# Side-chain recognition of a Roadblock/LAMTOR2 domain by a minibinder

The target is a Roadblock/LAMTOR2 domain-containing protein from Actinomycetes, and its sequence here may represent a single domain. The binder is an 88-residue miniprotein.

Target sequence: MTIATHLDPKYISRGELALSGLKDLAPSLSFATFLTEDGFSVVSIAGAALDSNRFASMASSTQALADAVARELKLGDNEFVIVAAEQGHVVQVRVEGHPLILAALFTDKETIGKSLAAARRTARRLNVFLSAYTGPIDLPE

Starting binder sequence: SDLVLRALLDGENFDEKLRRFLRAMIERGISLGYVVVKMDYDELRRIVKSVVREIAREYGVKIRASITPEKDEDDDNVYIVLLDIERQ

The two are predicted to dock like this:
């Protein structure tokens, strides 16, 4: 029996670490969470009064639809999802090598390009943090 | 969990900066942190190895470190240094 990803301390602590740098990359960040593909929030930054699990559930459904569209139209794997609206936007990116999605909400004071770049970098950092360590010092030769 | 070195650094006095970062982590009871730095890999590896060994001995802890390139369209020689402190 394996522990669920969203309850696994390794994913929680490393997700928190990755999220801690996101606001520095994109200061108009309002809310962010790492979530499982089935819609459970692993860890979130509380920047607004949002229910992280409800946000994660909606992000998961959005991602599943985007994946279905990409598959139906033979576009290959979905790279990201953007929901652009009058007061802000949501960016979703996958964490390469892991069954995780970053969903981040930004105000309209952040450009979509900067938001996407920040989200992609944060997702890549989580992959790094989850993949690290084979010993006391994990330095490449 | 909130101890993040936020600046993209050019590596100036990085050994002293890393000592301060690690000491701050330990003294505040923080087990996991990272630094983003721009410098030559071989020099970075030498400094990380030396400082980690020094601080681990000073505080009687185990410190795990990894150095990974941060892929970026604009930069070469930018690295993520991940630090994990095990107290015993």

The site consists mainly of two helical stretches of the target. One presents Ser13, Arg14, Glu16, Leu17, Ser20, Gly21 and Asp24, and the other Arg121, Arg125, Val128 and Phe129, followed by a loop beginning around Ala132. The binder meets them largely with its strands and loops.

All structures and outcomes below are computed predictions, plausible but untested by experiment. Every substitution is in the binder, and each mutant is built from, and compared with, the best design so far.

## Lys71Glu

Lys71Glu leaves the modelled interaction essentially unchanged. The binder's loop lysine has no lasting contact with the target, and the glutamate only grazes target Arg121, apparently too little for their opposite charges to matter. Lys71 stays.

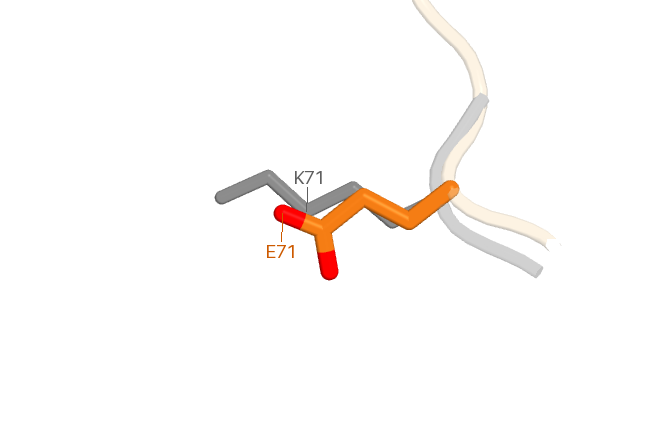
Lys71Glu, with no target residue near enough to be drawn; in the close-ups, old side chains are gray, new ones orange and target residues blue. Only one of the repeated predictions is pictured each time, with dashes for its possible hydrogen bonds; the text follows the consensus of the predictions, so the two can differ.

## Tyr34Phe

The Tyr34Phe mutant performs on a par with the starting design in silico. On the binder's second strand, Tyr34 lies against target Leu17 and Phe129 and hydrogen bonds to Arg125. Phenylalanine keeps both nonpolar contacts and rests against Arg125 instead, which suggests that the hydroxyl is dispensable. The substitution is not adopted.

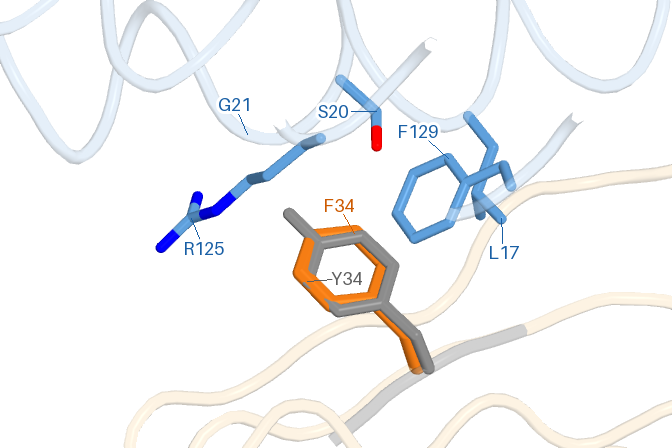
Tyr34Phe among target Leu17, Ser20, Gly21, Arg125 and Phe129.

## Tyr34Asp/Leu82Phe

With Tyr34Asp/Leu82Phe, the modelled interaction gets much weaker, and no reliable binding arrangement emerges. Both original residues touch target Phe129, with Leu82, on the binder's fourth strand, also reaching Tyr133. Replacing a ring with a short, charged side chain beside this hydrophobic surface is a plausible cause, although the pair does not separate the two effects. Both are discarded.

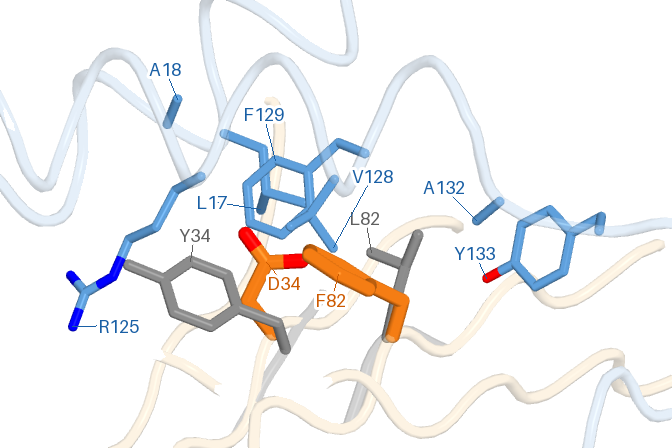
Tyr34Asp/Leu82Phe laid onto the earlier design's pose, near target Leu17, Arg125, Phe129 and Tyr133.

## Arg6Lys

Arg6Lys makes no appreciable difference in silico. Lysine preserves the salt bridge from the binder's first strand to target Asp24 and lies against Ser20 and Gly21. The pose shifts, bringing binder Val4 against target Glu16, but the rearrangement yields no net gain. The starting design stands.

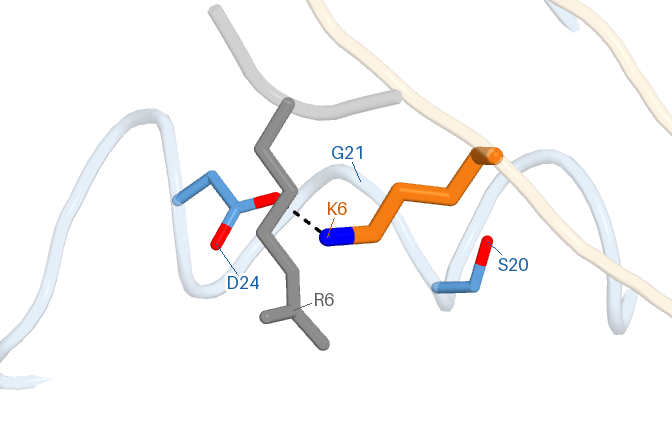
Arg6Lys beside target Ser20, Gly21 and Asp24, with the old binder laid onto the new pose.

## Ala65Trp

The Ala65Trp mutant underperforms in silico. Ala65, on the binder's third strand, only brushes target Tyr133 and the stretch from Pro136 to Leu139. Tryptophan finds no stable partner there, and binder Lys49 loses its contact with target Leu139. The indole may disturb this edge of the interface, though the contacts do not establish a cause. Alanine is retained.

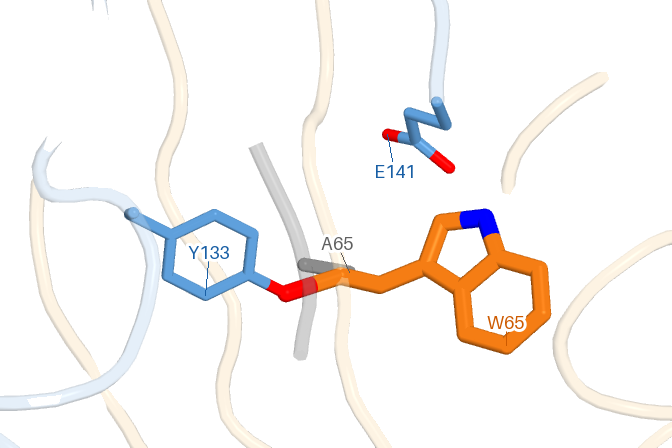
Ala65Trp near target Tyr133 and Glu141.

## Arg6His/Asp84Glu

The modelled interaction gets stronger with Arg6His/Asp84Glu. His6 exchanges the salt bridge to target Asp24 for hydrogen bonds to Asp24 and to the side chain and backbone of Ser20, while lying against Ser20 and Gly21. A compact polar ring seems well suited to the space that a glycine leaves on a helix.

On the binder's fourth strand, the longer Glu84 keeps the salt bridge to target Arg14 and trades contacts with Tyr133 for a hydrogen bond to Thr134. Elsewhere, binder Val4 meets target Glu16, binder Lys49 meets target Ile137, and the backbone of binder Ala65 hydrogen bonds to that of target Gly135. Neither substitution can be credited alone, and both are carried forward in the best design so far.

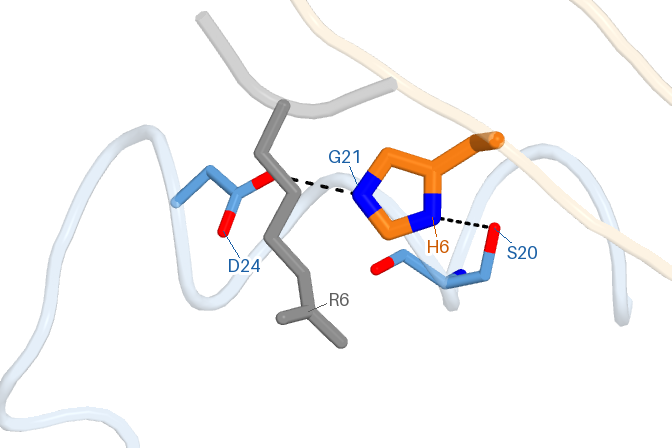
Arg6His beside target Ser20, Gly21 and Asp24, with the old binder laid onto the new pose.

## Ala65Asp/Leu82Phe

In silico, Ala65Asp/Leu82Phe is level with the best design so far. Leu82 touches target Phe129 and Thr134, whereas Phe82 spans Leu17, Phe129 and Ala132. Asp65, however, gives up the contacts with target Gly135 and Ile137. Binder Leu32 also leaves target Arg14 and Leu17, and binder Lys49 leaves Ile137. Gains and losses may cancel, and the pair is set aside.

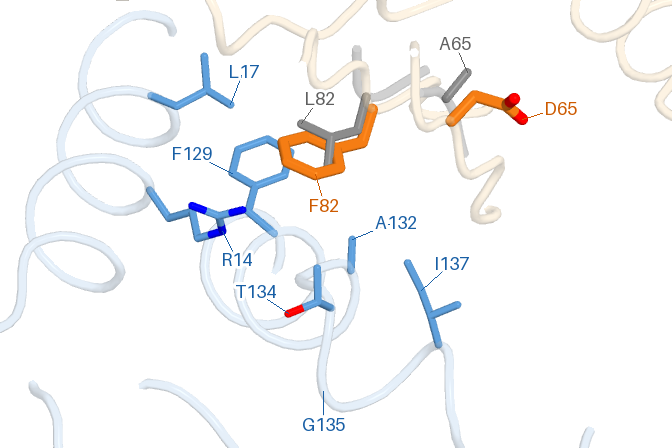
Ala65Asp/Leu82Phe with target Leu17, Phe129, Ala132, Gly135 and Ile137.

## Tyr34Phe in the His6/Glu84 background

Tyr34Phe is again neutral for the modelled interaction. The ring stays against target Leu17 and Phe129, and packing replaces the hydrogen bond to Arg125. Binder contacts with target Thr134, Gly135 and Ile137 disappear without evident cost, suggesting that this fringe contributes little. Tyr34 remains.

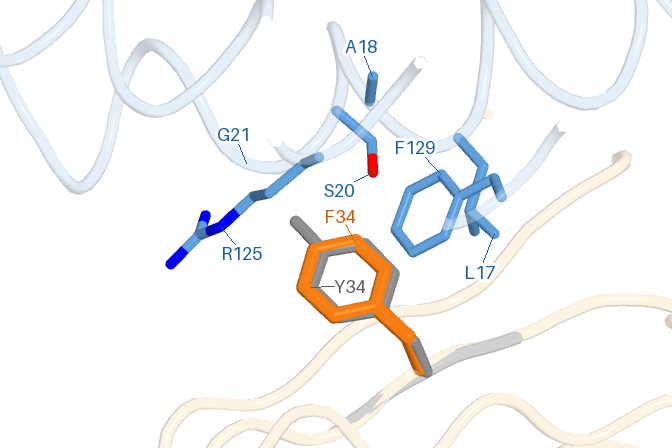
Tyr34Phe surrounded by target Leu17, Ala18, Ser20, Gly21, Arg125 and Phe129.

## Lys49Glu/Leu82Gln

Lys49Glu/Leu82Gln weakens the modelled interaction. On the binder's second helix, residue 49 moves from target Ile137 to Leu139. Gln82 still touches target Phe129, but the binder's contacts with Thr134 and Gly135 are lost. New salt bridges, from binder Asp72 to target Arg124 and from binder Glu73 to target Arg121, do not compensate. A polar amide beside Phe129 may be costly, as may the charge reversal at 49. Neither is kept.

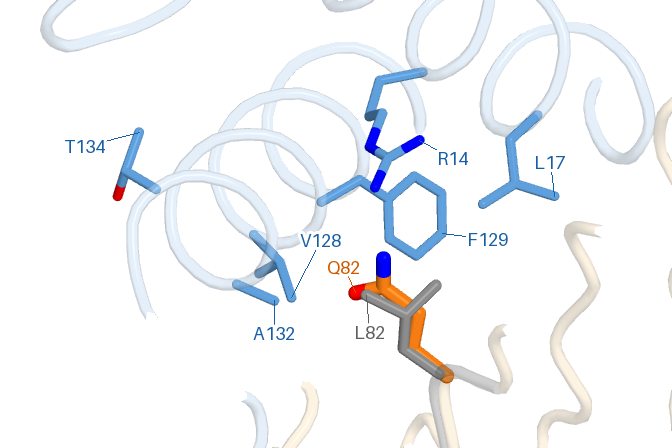
Leu82Gln near target Leu17, Phe129, Ala132 and Thr134.

## Leu3Arg/Glu70Ile

The Leu3Arg/Glu70Ile mutant underperforms by a wide margin in silico. Near the binder's N terminus, Arg3 turns a glancing contact with target Glu16 into a salt bridge, and binder Ile80 gains contact with target Arg125. But the loop residue Glu70, which lies against target Arg121 and pairs with Arg125, becomes an isoleucine with no lasting partner. Removing the acid from these arginines is the likelier cause, though it is not isolated. The mutant is dropped.

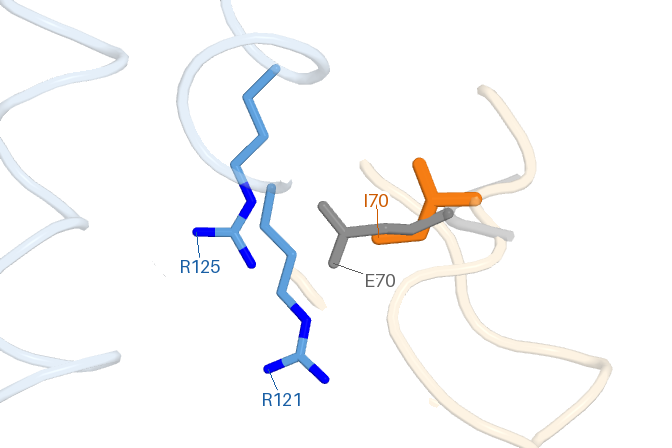
Glu70Ile opposite target Arg121 and Arg125.

## Val52Asn/Leu82Val

A weaker modelled interaction follows from Val52Asn/Leu82Val. Val52, on the binder's second helix, has no persistent target contact in this background, and asparagine merely skims target Ile137. Val82 keeps target Phe129 but loses Thr134. The shorter side chain may underfill the interface, or Asn52 may unsettle the binder's own helix. Neither is carried forward.

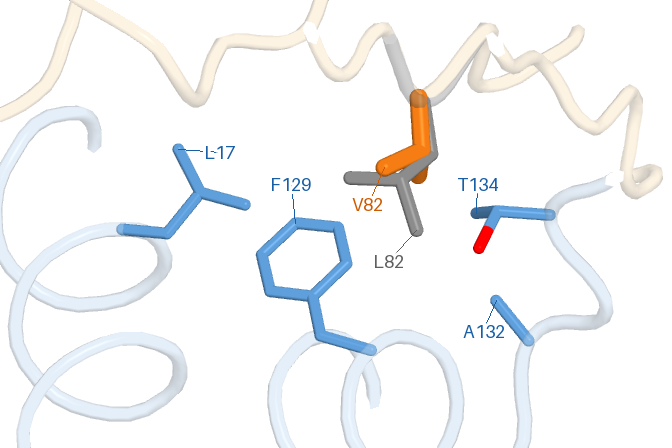
Leu82Val facing target Leu17, Phe129, Ala132 and Thr134.

## Val48Phe/Ile80Trp

Val48Phe/Ile80Trp makes the modelled interaction far weaker, and the binder's placement becomes uncertain. Before the change, Val48 on the second helix scarcely reaches target Ile137, while Ile80 on the fourth strand sits against target Phe129. Both replacements add considerable bulk, so crowding at the interface or within the binder is a reasonable guess. Both are discarded.

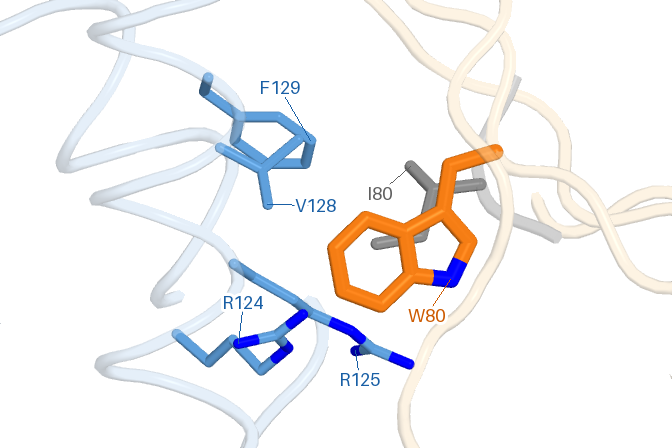
Ile80Trp near target Arg124, Arg125, Val128 and Phe129.

## Leu3Asn

The Leu3Asn mutant outperforms the best design so far in silico. Leucine hardly reaches target Glu16 and cannot hydrogen bond through its side chain. Asparagine is similar in size but carries an amide, and it forms a hydrogen bond to Glu16. The gain belongs to this single substitution and probably reflects a better polar match. Asn3 joins His6 and Glu84.

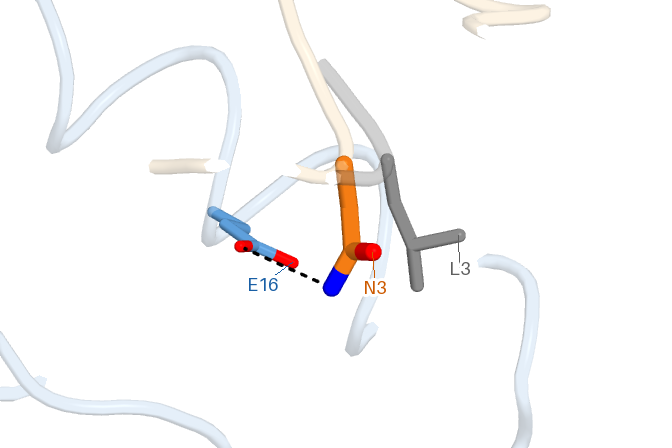
Leu3Asn beside target Glu16.

## Ile80Leu/Leu82Phe

Ile80Leu/Leu82Phe strengthens the modelled interaction. Leu80 keeps isoleucine's contacts with target Val128 and Phe129 and adds Arg125. Residue 82, previously against Phe129 alone, now also covers target Leu17 and Ala132. Binder Tyr34 gains packing against target Arg125, while binder Leu32 loses target Leu17.

These strand neighbours appear to fill the hydrophobic surface between the two helical stretches more completely. Phe82 gave no net gain alongside Asp34 or Asp65, so its value may depend on its companions, or Leu80 may supply the benefit. Both enter the best design so far.

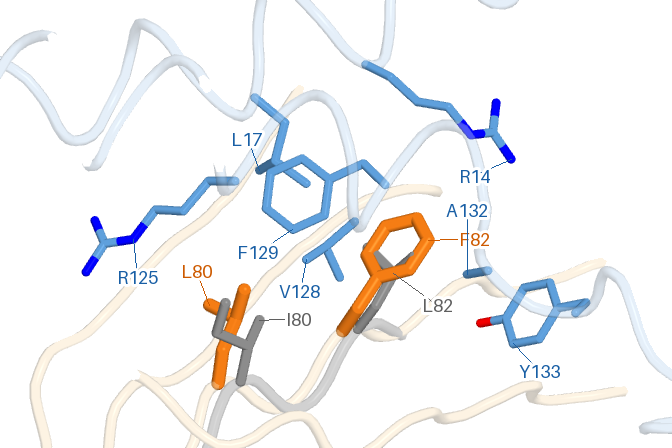
Ile80Leu/Leu82Phe against target Leu17, Arg125, Val128, Phe129 and Ala132.

## Leu32Glu/Leu83Arg

Leu32Glu/Leu83Arg underperforms severely in silico, with no dependable model of the complex. Leu32, on the binder's second strand, rests against target Ser13 and Arg14. Leu83 has no regular target contact and, lying between two target-facing strand positions, probably points into the binder's core. A charge could therefore spoil interface packing at 32 or the fold at 83. Both leucines stay.

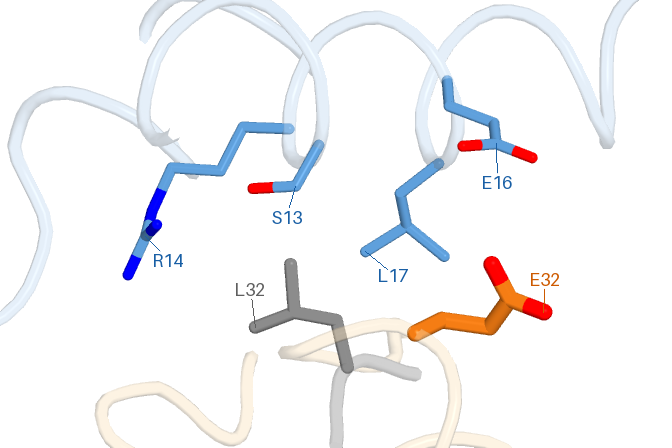
Leu32Glu laid onto the earlier design's pose, near target Ser13, Arg14, Glu16 and Leu17.

## His6Ile/Glu70Gln

The modelled interaction is greatly weakened by His6Ile/Glu70Gln, which leaves the binder without a well-defined position. Isoleucine cannot reproduce histidine's side-chain hydrogen bonds to target Ser20 and Asp24, and neutral glutamine cannot form a salt bridge with target Arg125. Either loss could be responsible, although the large decline echoes the other mutant lacking Glu70. Neither substitution is adopted.

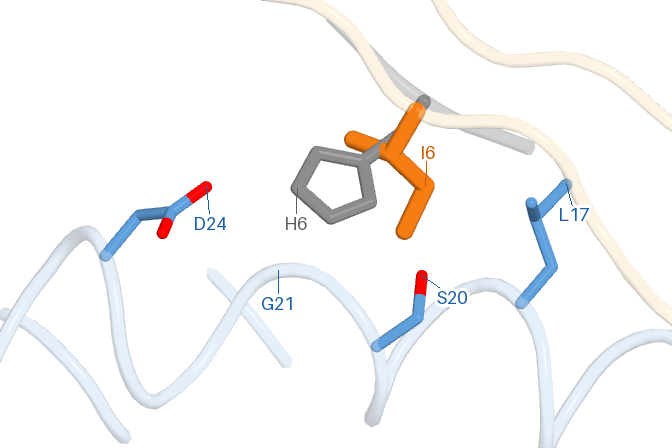
His6Ile laid onto the earlier design's pose, near target Leu17, Ser20, Gly21 and Asp24.

## Ala65Val

With Ala65Val, the modelled interaction holds steady. In this background Ala65 has no lasting target contact. Valine makes a backbone hydrogen bond to target Gly135 and touches Ile137, and binder Lys49 meets target Leu139. Contacts with this part of the target again seem to count for little, and Ala65 is kept.

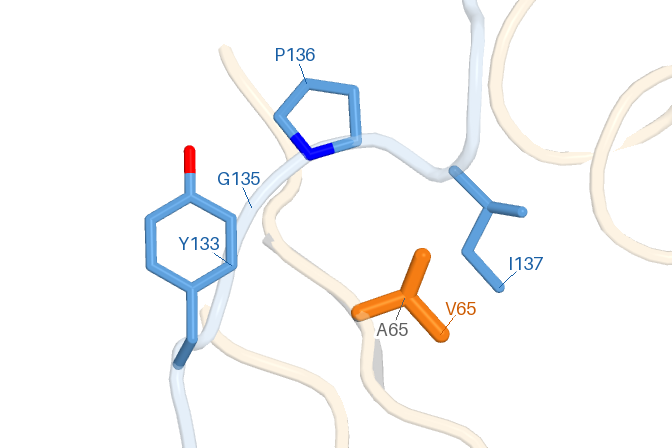
Ala65Val beside target Tyr133, Gly135, Pro136 and Ile137.

## Asn3His/Ala65Tyr

The Asn3His/Ala65Tyr mutant roughly matches the best design so far in silico. His3 loses the hydrogen bond to target Glu16, and Tyr65 only grazes target Tyr133 and Pro136. The contacts do not explain why this costs nothing, and the result cautions against treating the Asn3 hydrogen bond as essential. It also shows that bulk alone does not account for the Ala65Trp result. The pair is not kept.

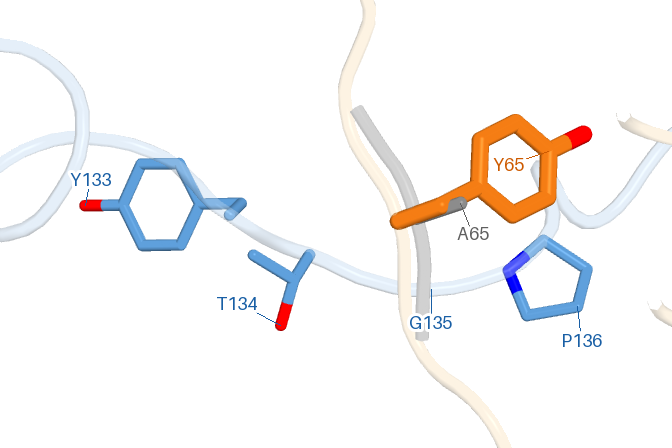
Ala65Tyr near target Tyr133, Thr134, Gly135 and Pro136.

## The final design and what the target wants

The best design overall carries Leu3Asn/Arg6His/Ile80Leu/Leu82Phe/Asp84Glu. It far outperforms the starting design in silico, and its interface is predicted with confidence.

Final binder sequence: SDNVLHALLDGENFDEKLRRFLRAMIERGISLGYVVVKMDYDELRRIVKSVVREIAREYGVKIRASITPEKDEDDDNVYLVFLEIERQ

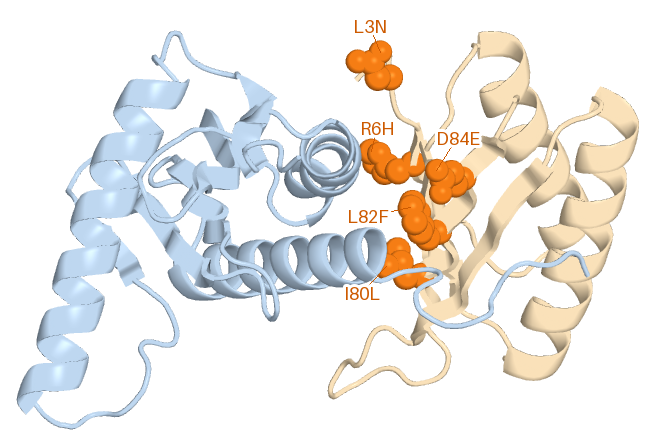
The whole final complex, with the target pale blue, the binder pale orange and the side chains that differ from the start shown as orange spheres.

The predictions favor a hydrophobic centre over target Leu17, Val128, Phe129 and Ala132. The binder supplies it with an aromatic ring at 34, either tyrosine or phenylalanine, and with Leu80 and Phe82 together. Binder Leu32 and Thr68 flank this centre, against target Ser13 and Arg14 on one side and Val128 on the other.

At the rim, the predictions favor polar complementarity. Binder Glu70 pairs with target Arg125 beside Arg121, and binder Glu84 with target Arg14. Binder His6 hydrogen bonds to target Ser20 and Asp24, and asparagine serves better than leucine at binder position 3, opposite target Glu16.

The predictions disfavor mutants that put charge at binder positions 32, 34 or 83, remove the acid at 70, or place isoleucine at 6, tryptophan at 80, or glutamine or valine at 82. These warnings all come from double substitutions, so individual blame remains uncertain. None of the replacements at binder position 65 brings a predicted gain, and tryptophan there is best avoided.